# Mutating a minibinder against a Moraxella racemase family protein

The target is an aspartate/glutamate racemase family protein from Moraxella, possibly a single domain of it. The site is a mostly helical surface with adjoining loops.

Target sequence: MVGCLRILLATNTMHKVAEFITDAIDVPFLHLIDITAQAIAIQGLDKVGLLGTSFSMTDGFYQTTLAKYGIQTIIPNESDQQIVHRIIYDELCLNEIKPSAAEQYIQIIKTLKAQGAQAVILGCTEIGLLINEENSPLPVFDTTLLHIDAAVAWMLAQ

Starting 64-residue minibinder: RRRTVVMILPDYKRIIFILDDDGTLTVIFIRKDGRVKVYEFSVKDGGKTLSEKIRKLIYIFTFQ

Here is the predicted structure of the unmutated complex.
């Protein structure tokens, strides 16, 4: 059973995902950024830093969504954005976890803190390999982990 | 009866949660490149335990 399902999903992933979405039309879609914004707002914070891919930091979807909750989003300067992006693609995606990369991310978070950020959003799954509550200069909101928690809670409600 | 949730992650990975009436929670991890992993859980463990288990799997999936 599981082996056959795995083969089907690997071969027909796009079609199966589309069918699940269509069959779940009446099921609320969980929105990653809204879930993160709600968690930040519950703690009474209104200015946060964002780390992610260059697209995630600059696209504007985080900024726009968080603004609906009264939360200002700031991103690193252009040179620091390049450091964040390069480490994701050149190291973390290749399973290379270096102490020097963690130190660079910590310094970037310190710079965001100096600019008034009260917390930092981890907008890419791989960043959680380097940064957590134990080593971060700011409170951490990991979007992937928050979304998993919300999905489980929603699935089990009732 | 069957509940389904689709998560779309910022790096275009997808996670599908399927809860069947018998209390089986199926979690399907899908990468943009088509790689798929399927896991089954019992909801008897409770939501906190399930979240912890699924959180750990995301790191395993990332490493591969």
């Amino acid at each position: 059973m599981v082996g056959c399902l795995r083969i089907l999903l690997a071969t027909n992933t796009m079609h199966k995902v589309a069918e699940f979405i269509t069959d779940a039309i009446d099921v609320p879609f969980l929105h990653l950024i809204d879930i993160t914004a709600q968690a930040i707002a519950i703690q009474g914070l209104d200015k946060v830093g964002l780390l992610g891919t260059s697209f995630s930091m600059t696209d504007g979807f985080y900024q726009t969504t968080l603004a609906k909750y009264g939360i200002q989003t700031i991103i690193p300067n252009e040179s620091d954005q390049q450091i964040v992006h390069r480490i994701i693609y050149d190291e973390l995606c290749l399973n290379e976890i270096k102490p020097s990369a963690a130190e660079q991310y910590i310094q970037i978070i310190k710079t965001l803190k100096a600019q008034g950020a009260q917390a930092v959003i981890l907008g890419c799954t791989e960043i959680g390999l380097l940064i957590n509550e134990e080593n971060s200069p700011l409170p951490v909101f990991d979007t992937t982990l928050l979304h998993i928690d919300a999905a489980v809670a929603w699935m089990l409600a009732q | 009866r069957r509940r389904t949730v689709v998560m779309i992650l910022p790096d275009y990975k997808r996670i599908i949660f399927i809860l069947d009436d018998d209390g089986t929670l199926t979690v399907i991890f899908i990468r943009k490149d088509g790689r798929v992993k399927v896991y089954e859980f019992s909801v008897k463990d409770g939501g906190k335990t399930l979240s912890e288990k699924i959180r750990k799997l995301i790191y395993i999936f990332t490493f591969q």

All structures and binding outcomes here are predicted, not measured. Each mutant is built on and compared with the baseline, the best design so far.

## p.Val5Leu/p.Ile8Phe

Q: Would p.Val5Leu/p.Ile8Phe bind any differently from the starting design?

A: Yes, more strongly, by prediction. On the first strand, the longer Leu5 keeps target Trp154 and Met155 and adds Ala151, perhaps filling this nonpolar patch better. Position 8 makes no lasting contact before or after. The binder also shifts, separating its Leu9 from target Thr144. Both mutations carry forward.

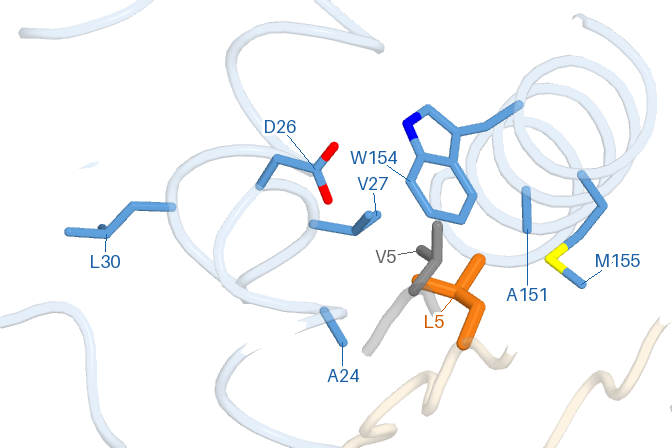
Position 5 in p.Val5Leu, old side chain gray and new orange, with target residues including Ala151, Trp154 and Met155 in blue. Only one of the repeated predictions is pictured each time, with dashes for its possible hydrogen bonds; some don't hold up in repeat predictions, and the text doesn't count them.

## p.Arg3Lys/p.Tyr12Gly/p.Tyr59Leu

Q: What happens to binding with p.Arg3Lys/p.Tyr12Gly/p.Tyr59Leu?

A: Predicted binding decreases, and the binder's placement becomes uncertain. In the baseline, Arg3 hydrogen-bonds to the backbone of target Trp154 and Met155, while loop residue Tyr12 has no steady partner. Helix residue Tyr59 hydrogen-bonds to target Asp142, which leucine's side chain cannot do. Any of the three mutations could contribute.

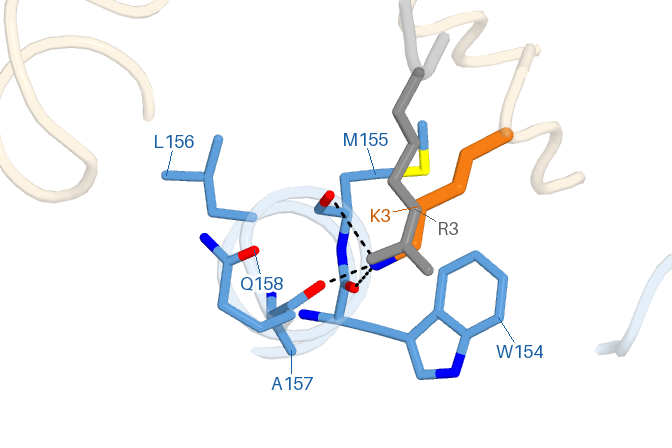
The p.Arg3Lys mutation with target Trp154 through Gln158.

## p.Leu5Val/p.Phe8Arg/p.Leu19His

Q: What's the likely effect of p.Leu5Val/p.Phe8Arg/p.Leu19His?

A: A large predicted loss, with no reliable pose. Leu5 and second-strand Leu19 both rest on target Met155, so shortening one and making the other polar may weaken that patch. Arg8 also adds a charge.

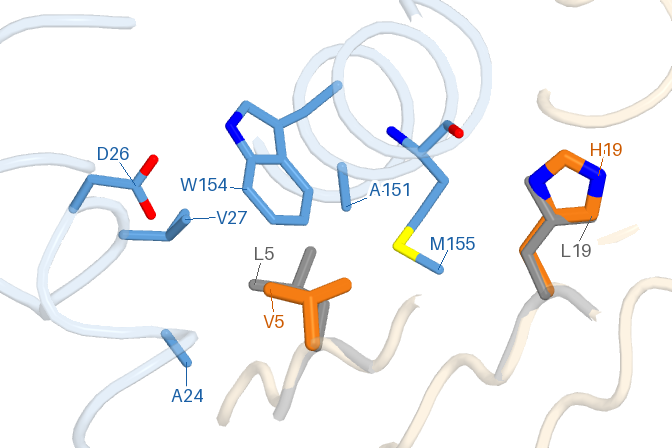
The p.Leu5Val/p.Leu19His mutations, overlaid on the earlier pose, with target Ala151, Trp154 and Met155.

## p.Thr4Ile/p.Ser51Gln

Q: Would p.Thr4Ile/p.Ser51Gln bind differently from the baseline?

A: Yes, far more weakly in the prediction. Strand residue Thr4 only grazes target Trp154 and Met155, as helix residue Ser51 does target Ile148, Asp149 and Val152. Glutamine may crowd the interface, but the mutant gives no dependable pose to check.

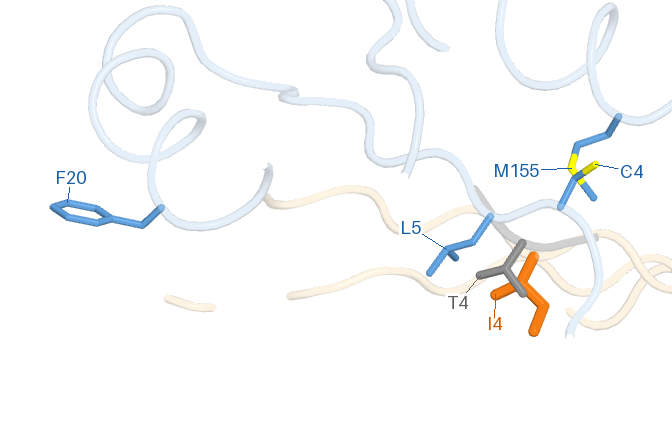
The p.Thr4Ile mutation with target Cys4, Leu5, Phe20 and Met155.

## p.Ser51Ala/p.Ile58His

Q: Suppose p.Ser51Ala/p.Ile58His enters the helix. What happens?

A: Computed binding decreases. In a shifted pose, Ala51 settles on target Val152, and His58 adds target Thr125 and Thr144 to isoleucine's contact with Ile148. These gains do not explain the loss, though burying a polar histidine may be costly.

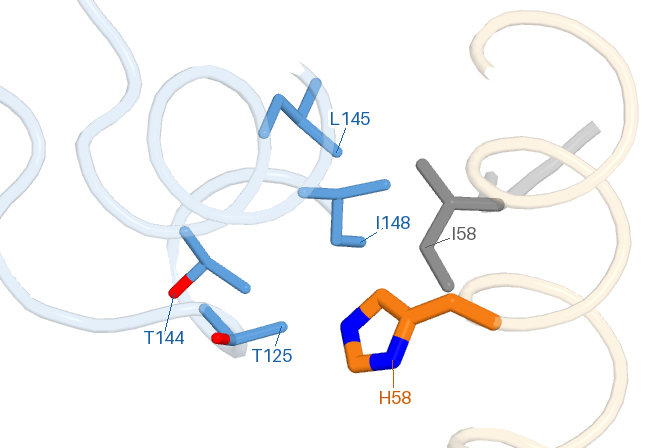
The p.Ile58His mutation with target Thr125, Thr144, Leu145 and Ile148.

## p.Leu5Asn/p.Leu50Arg

Q: What's the likely result of p.Leu5Asn/p.Leu50Arg?

A: A steep loss in modelled binding, with no clear placement. Leu5 covers target Ala151, Trp154 and Met155, and helix residue Leu50 meets target Leu156. An amide and a charged group probably suit these greasy partners poorly.

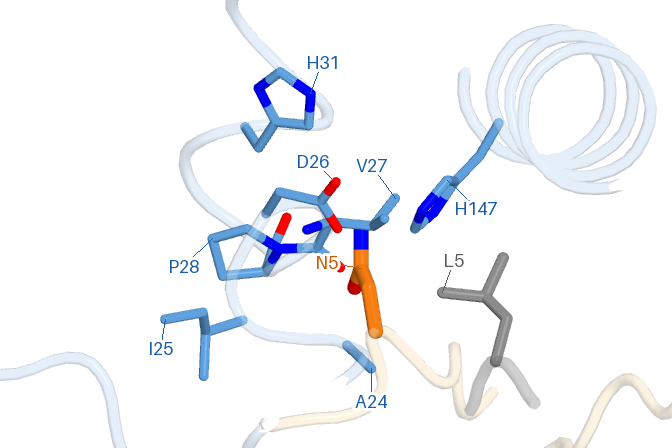
The p.Leu5Asn mutation, overlaid on the earlier pose, with target Ala24 through Pro28.

## p.Leu9Asp/p.Leu25Ala/p.Tyr59Leu

Q: Would p.Leu9Asp/p.Leu25Ala/p.Tyr59Leu alter binding?

A: Yes, it is predicted to be far weaker, with no settled pose. Leu9 skims target Thr144, and third-strand Leu25 skims target Met155, so their replacements might act through the binder's fold. Leu59 again removes the hydroxyl that can bond to target Asp142.

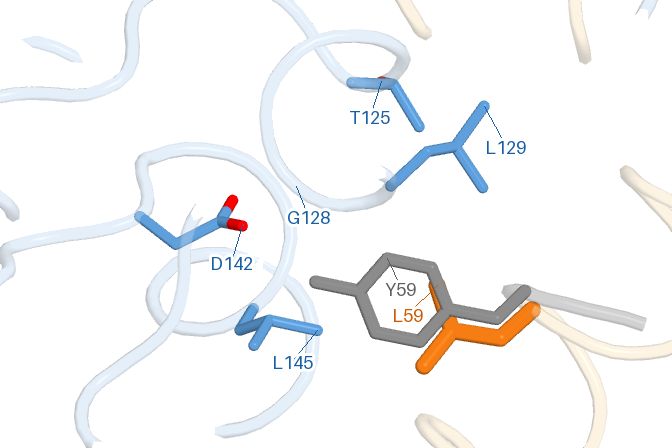
The p.Tyr59Leu mutation, overlaid on the earlier pose, with target Gly128, Asp142 and Leu145.

## p.Lys13Glu/p.Phe17Ile

Q: What happens when the second strand carries p.Lys13Glu/p.Phe17Ile?

A: Predicted binding falls sharply, and docking becomes uncertain. Lys13 forms a salt bridge with target Glu126, which glutamate could repel. Isoleucine may also cover target Ala151 and Met155 less well than the Phe17 ring does.

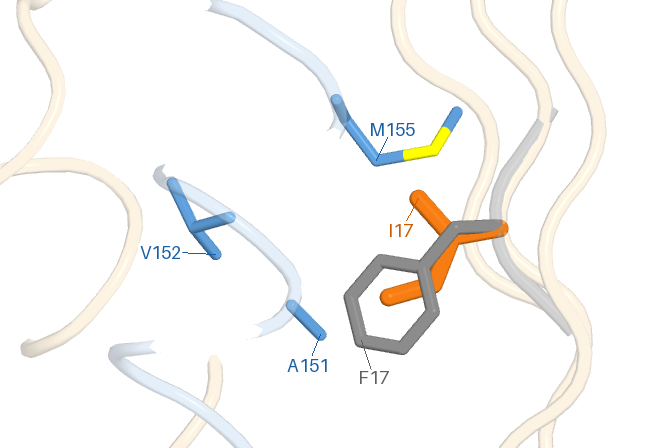
The p.Phe17Ile mutation, overlaid on the earlier pose, with target Ala151, Val152 and Met155.

## p.Ile18Val/p.Arg55Tyr

Q: What's the likely effect of p.Ile18Val/p.Arg55Tyr?

A: No real change is predicted. Helix position 55 trades a salt bridge with target Asp149 for a hydrogen bond to Asp142 and broader packing. With the pose shifted, strand position 18 goes from brushing target Met155 to resting on Phe20. Gains and losses may cancel, and the baseline stays.

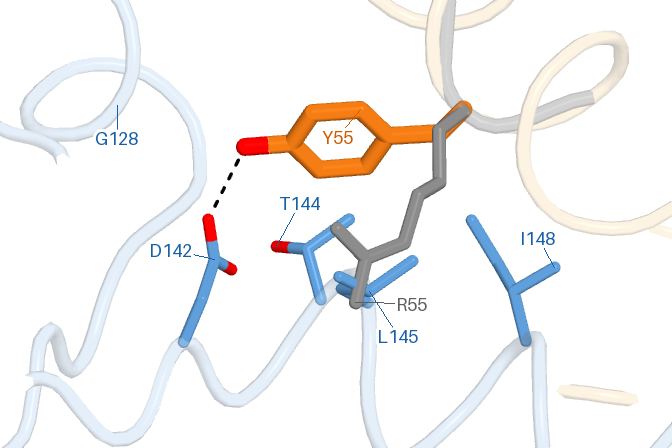
The p.Arg55Tyr mutation, old binder overlaid on the new pose, with target Asp142, Thr144, Leu145 and Ile148.

## p.Arg3Asn/p.Leu50Arg

Q: Would p.Arg3Asn/p.Leu50Arg bind any differently?

A: Yes, much more weakly as computed, with no trustworthy pose. Asn3 may be too short to reach the target backbone at Trp154 and Met155. Arg50 again puts charge where leucine meets target Leu156.

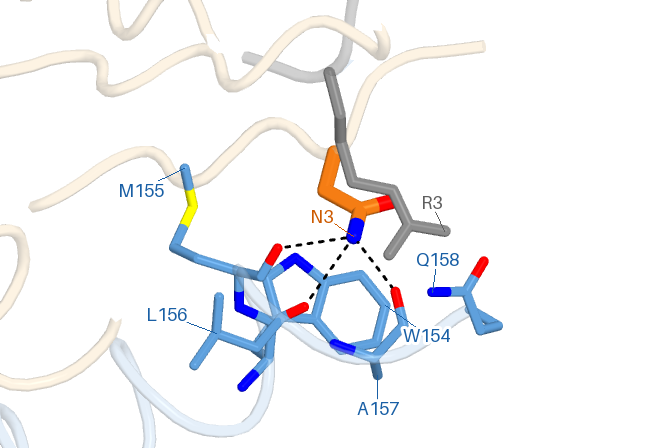
The p.Arg3Asn mutation with target Trp154 through Gln158.

## p.Val38Thr/p.Phe63Arg

Q: If p.Val38Thr/p.Phe63Arg is introduced, what happens?

A: Predicted binding increases. At the helix end, Phe63 lies against target Ile97 and Leu129. Arg63 keeps the latter contact and hydrogen-bonds to target Asn95, suggesting that this edge suits a long side chain with a polar tip. Fourth-strand position 38 has no steady partner either way, though its contribution is not isolated. Both mutations carry forward.

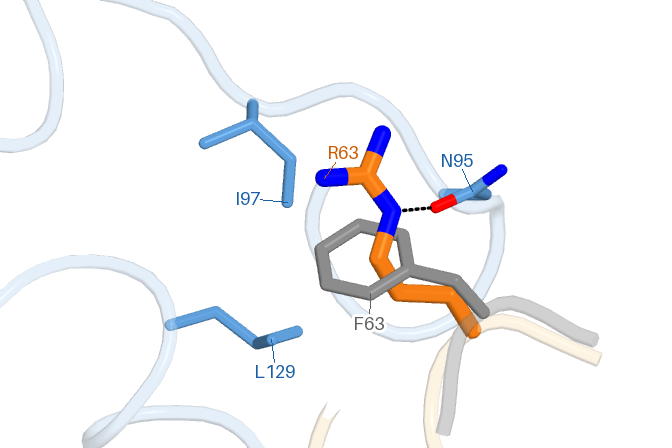
The p.Phe63Arg mutation with target Asn95, Ile97 and Leu129.

## p.Ile54Thr/p.Thr62Met

Q: What is p.Ile54Thr/p.Thr62Met likely to do?

A: A large loss is predicted, leaving the pose unresolved. In the helix, Ile54 contacts target Ile148, and Thr62 contacts target Thr125 and Glu126. The smaller, polar Thr54 may spoil a hydrophobic pairing, but Met62 adds bulk at the same time.

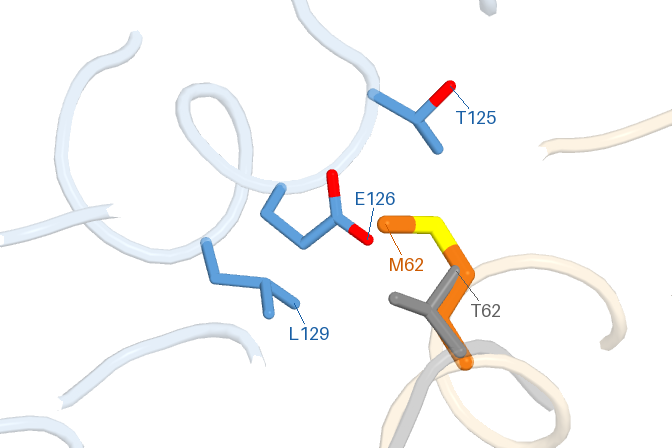
The p.Thr62Met mutation with target Thr125, Glu126 and Leu129.

## p.Pro10Asp/p.Ser51Gln/p.Tyr59Leu

Q: Would p.Pro10Asp/p.Ser51Gln/p.Tyr59Leu change binding?

A: Yes, modelled binding is far weaker, without a convincing pose. First-strand Pro10 grazes target Thr125, so aspartate could bring negative charge near target Glu126. Crowding by Gln51 and loss of Tyr59's bond to target Asp142 are also plausible.

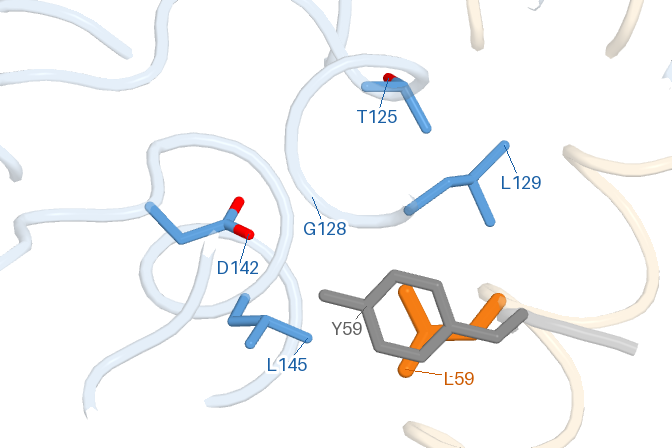
The p.Tyr59Leu mutation with target Gly128, Leu129, Asp142 and Leu145.

## p.Thr4Ile/p.Ser51Gln on the current baseline

Q: What happens with p.Thr4Ile/p.Ser51Gln now that the binder has Thr38 and Arg63?

A: Predicted binding again drops steeply, with no reliable placement. The light contacts of Thr4 and Ser51 explain little, although either position may lack room for a larger residue.

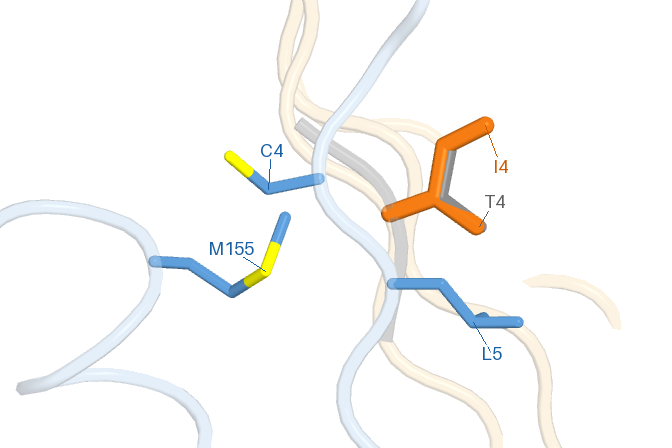
The p.Thr4Ile mutation, overlaid on the earlier pose, with target Cys4, Leu5 and Met155.

## p.Leu5Tyr/p.Ser51Asn/p.Tyr59Leu

Q: What's the likely effect of p.Leu5Tyr/p.Ser51Asn/p.Tyr59Leu?

A: A large computed loss, with the pose in doubt. Tyrosine may be too bulky for Leu5's place against target Ala151, Trp154 and Met155. Enlarging Ser51 and removing Tyr59's ring could matter as much.

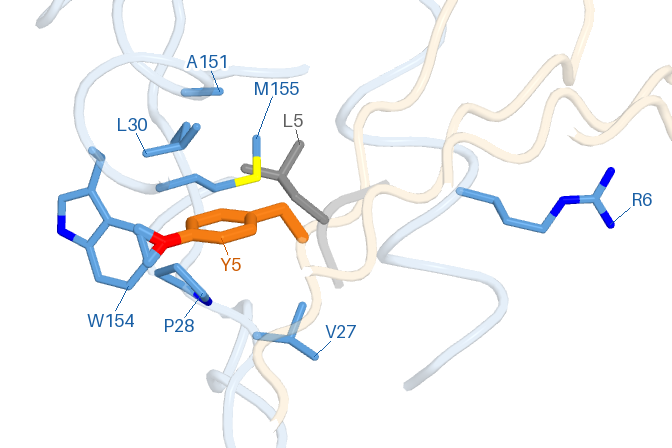
The p.Leu5Tyr mutation with target Ala151, Trp154 and Met155.

## p.Phe17Met/p.Tyr59Val

Q: Would p.Phe17Met/p.Tyr59Val bind differently from the baseline?

A: Yes, more weakly, by prediction. Met17 retains phenylalanine's contacts with target Ala151 and Met155. Val59 merely brushes target Leu129, losing Gly128, Leu145 and the Asp142 hydrogen bond. That suggests a cost at position 59, without isolating it.

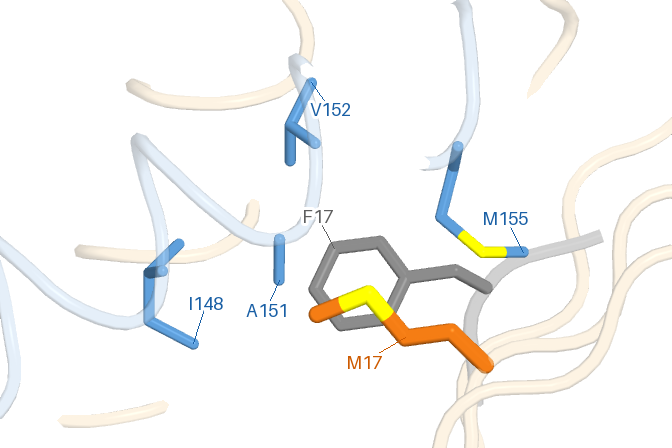
The p.Phe17Met mutation with target Ile148, Ala151, Val152 and Met155.

## p.Arg3Lys/p.Gly47Glu/p.Thr62Met

Q: What happens to binding with p.Arg3Lys/p.Gly47Glu/p.Thr62Met?

A: Predicted binding increases. Lys3 preserves arginine's hydrogen bonds to the backbone of target Trp154, Met155 and Ala157. Glu47 rests on target Ala153, whereas glycine only skims Val152 and Leu156, and it may also steady the binder's helix. Met62 keeps target Thr125 but loses Glu126. As the pose shifts, Pro10 engages both of those, and Arg63 reaches target Ile97.

All three mutations carry forward. The earlier losses involving Lys3 and Met62 may therefore reflect their companion mutations.

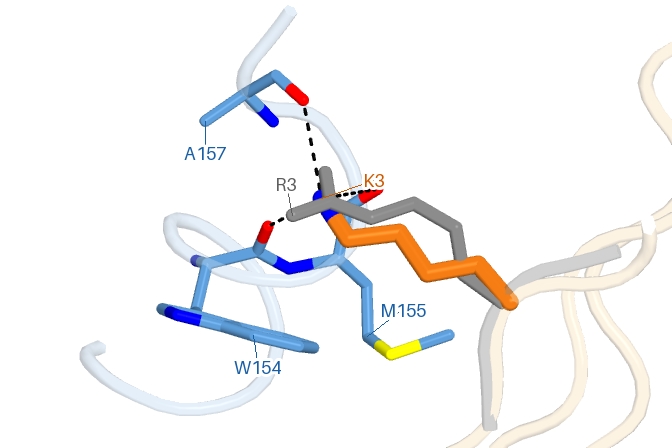
The p.Arg3Lys mutation, old binder overlaid on the new pose, with target Trp154, Met155 and Ala157.

## What this target wants

The best design carries p.Arg3Lys/p.Val5Leu/p.Ile8Phe/p.Val38Thr/p.Gly47Glu/p.Thr62Met/p.Phe63Arg. It is predicted to bind far better than the start, with a confidently modelled interface.

Final sequence: RRKTLVMFLPDYKRIIFILDDDGTLTVIFIRKDGRVKTYEFSVKDGEKTLSEKIRKLIYIFMRQ

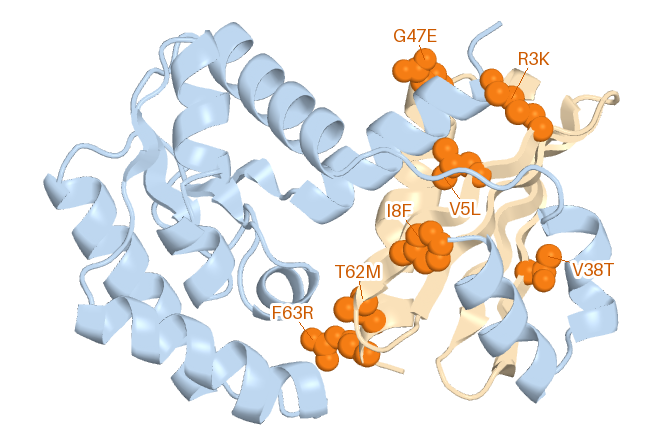
The final complex, target pale blue and binder pale orange, with side chains that differ from the start as orange spheres.

The predictions favor a hydrophobic center. Binder Leu5, Phe17 and Leu19 gather around target Met155, binder Met7 and Ile54 cover target Ile148, and binder Leu50 meets target Leu156.

Around it, they favor hydrogen-bonding residues: lysine or arginine at position 3 for the target backbone, Tyr59 for target Asp142 and nearby packing, and Arg63 by target Asn95. Position 55 appears to accept arginine or tyrosine.

They disfavor polar replacements in the center, charge reversal at Lys13, larger residues at Ser51 and aliphatic replacements for Tyr59. Each of these preferences is inferred from combined mutations, and extra contacts alone do not ensure stronger predicted binding.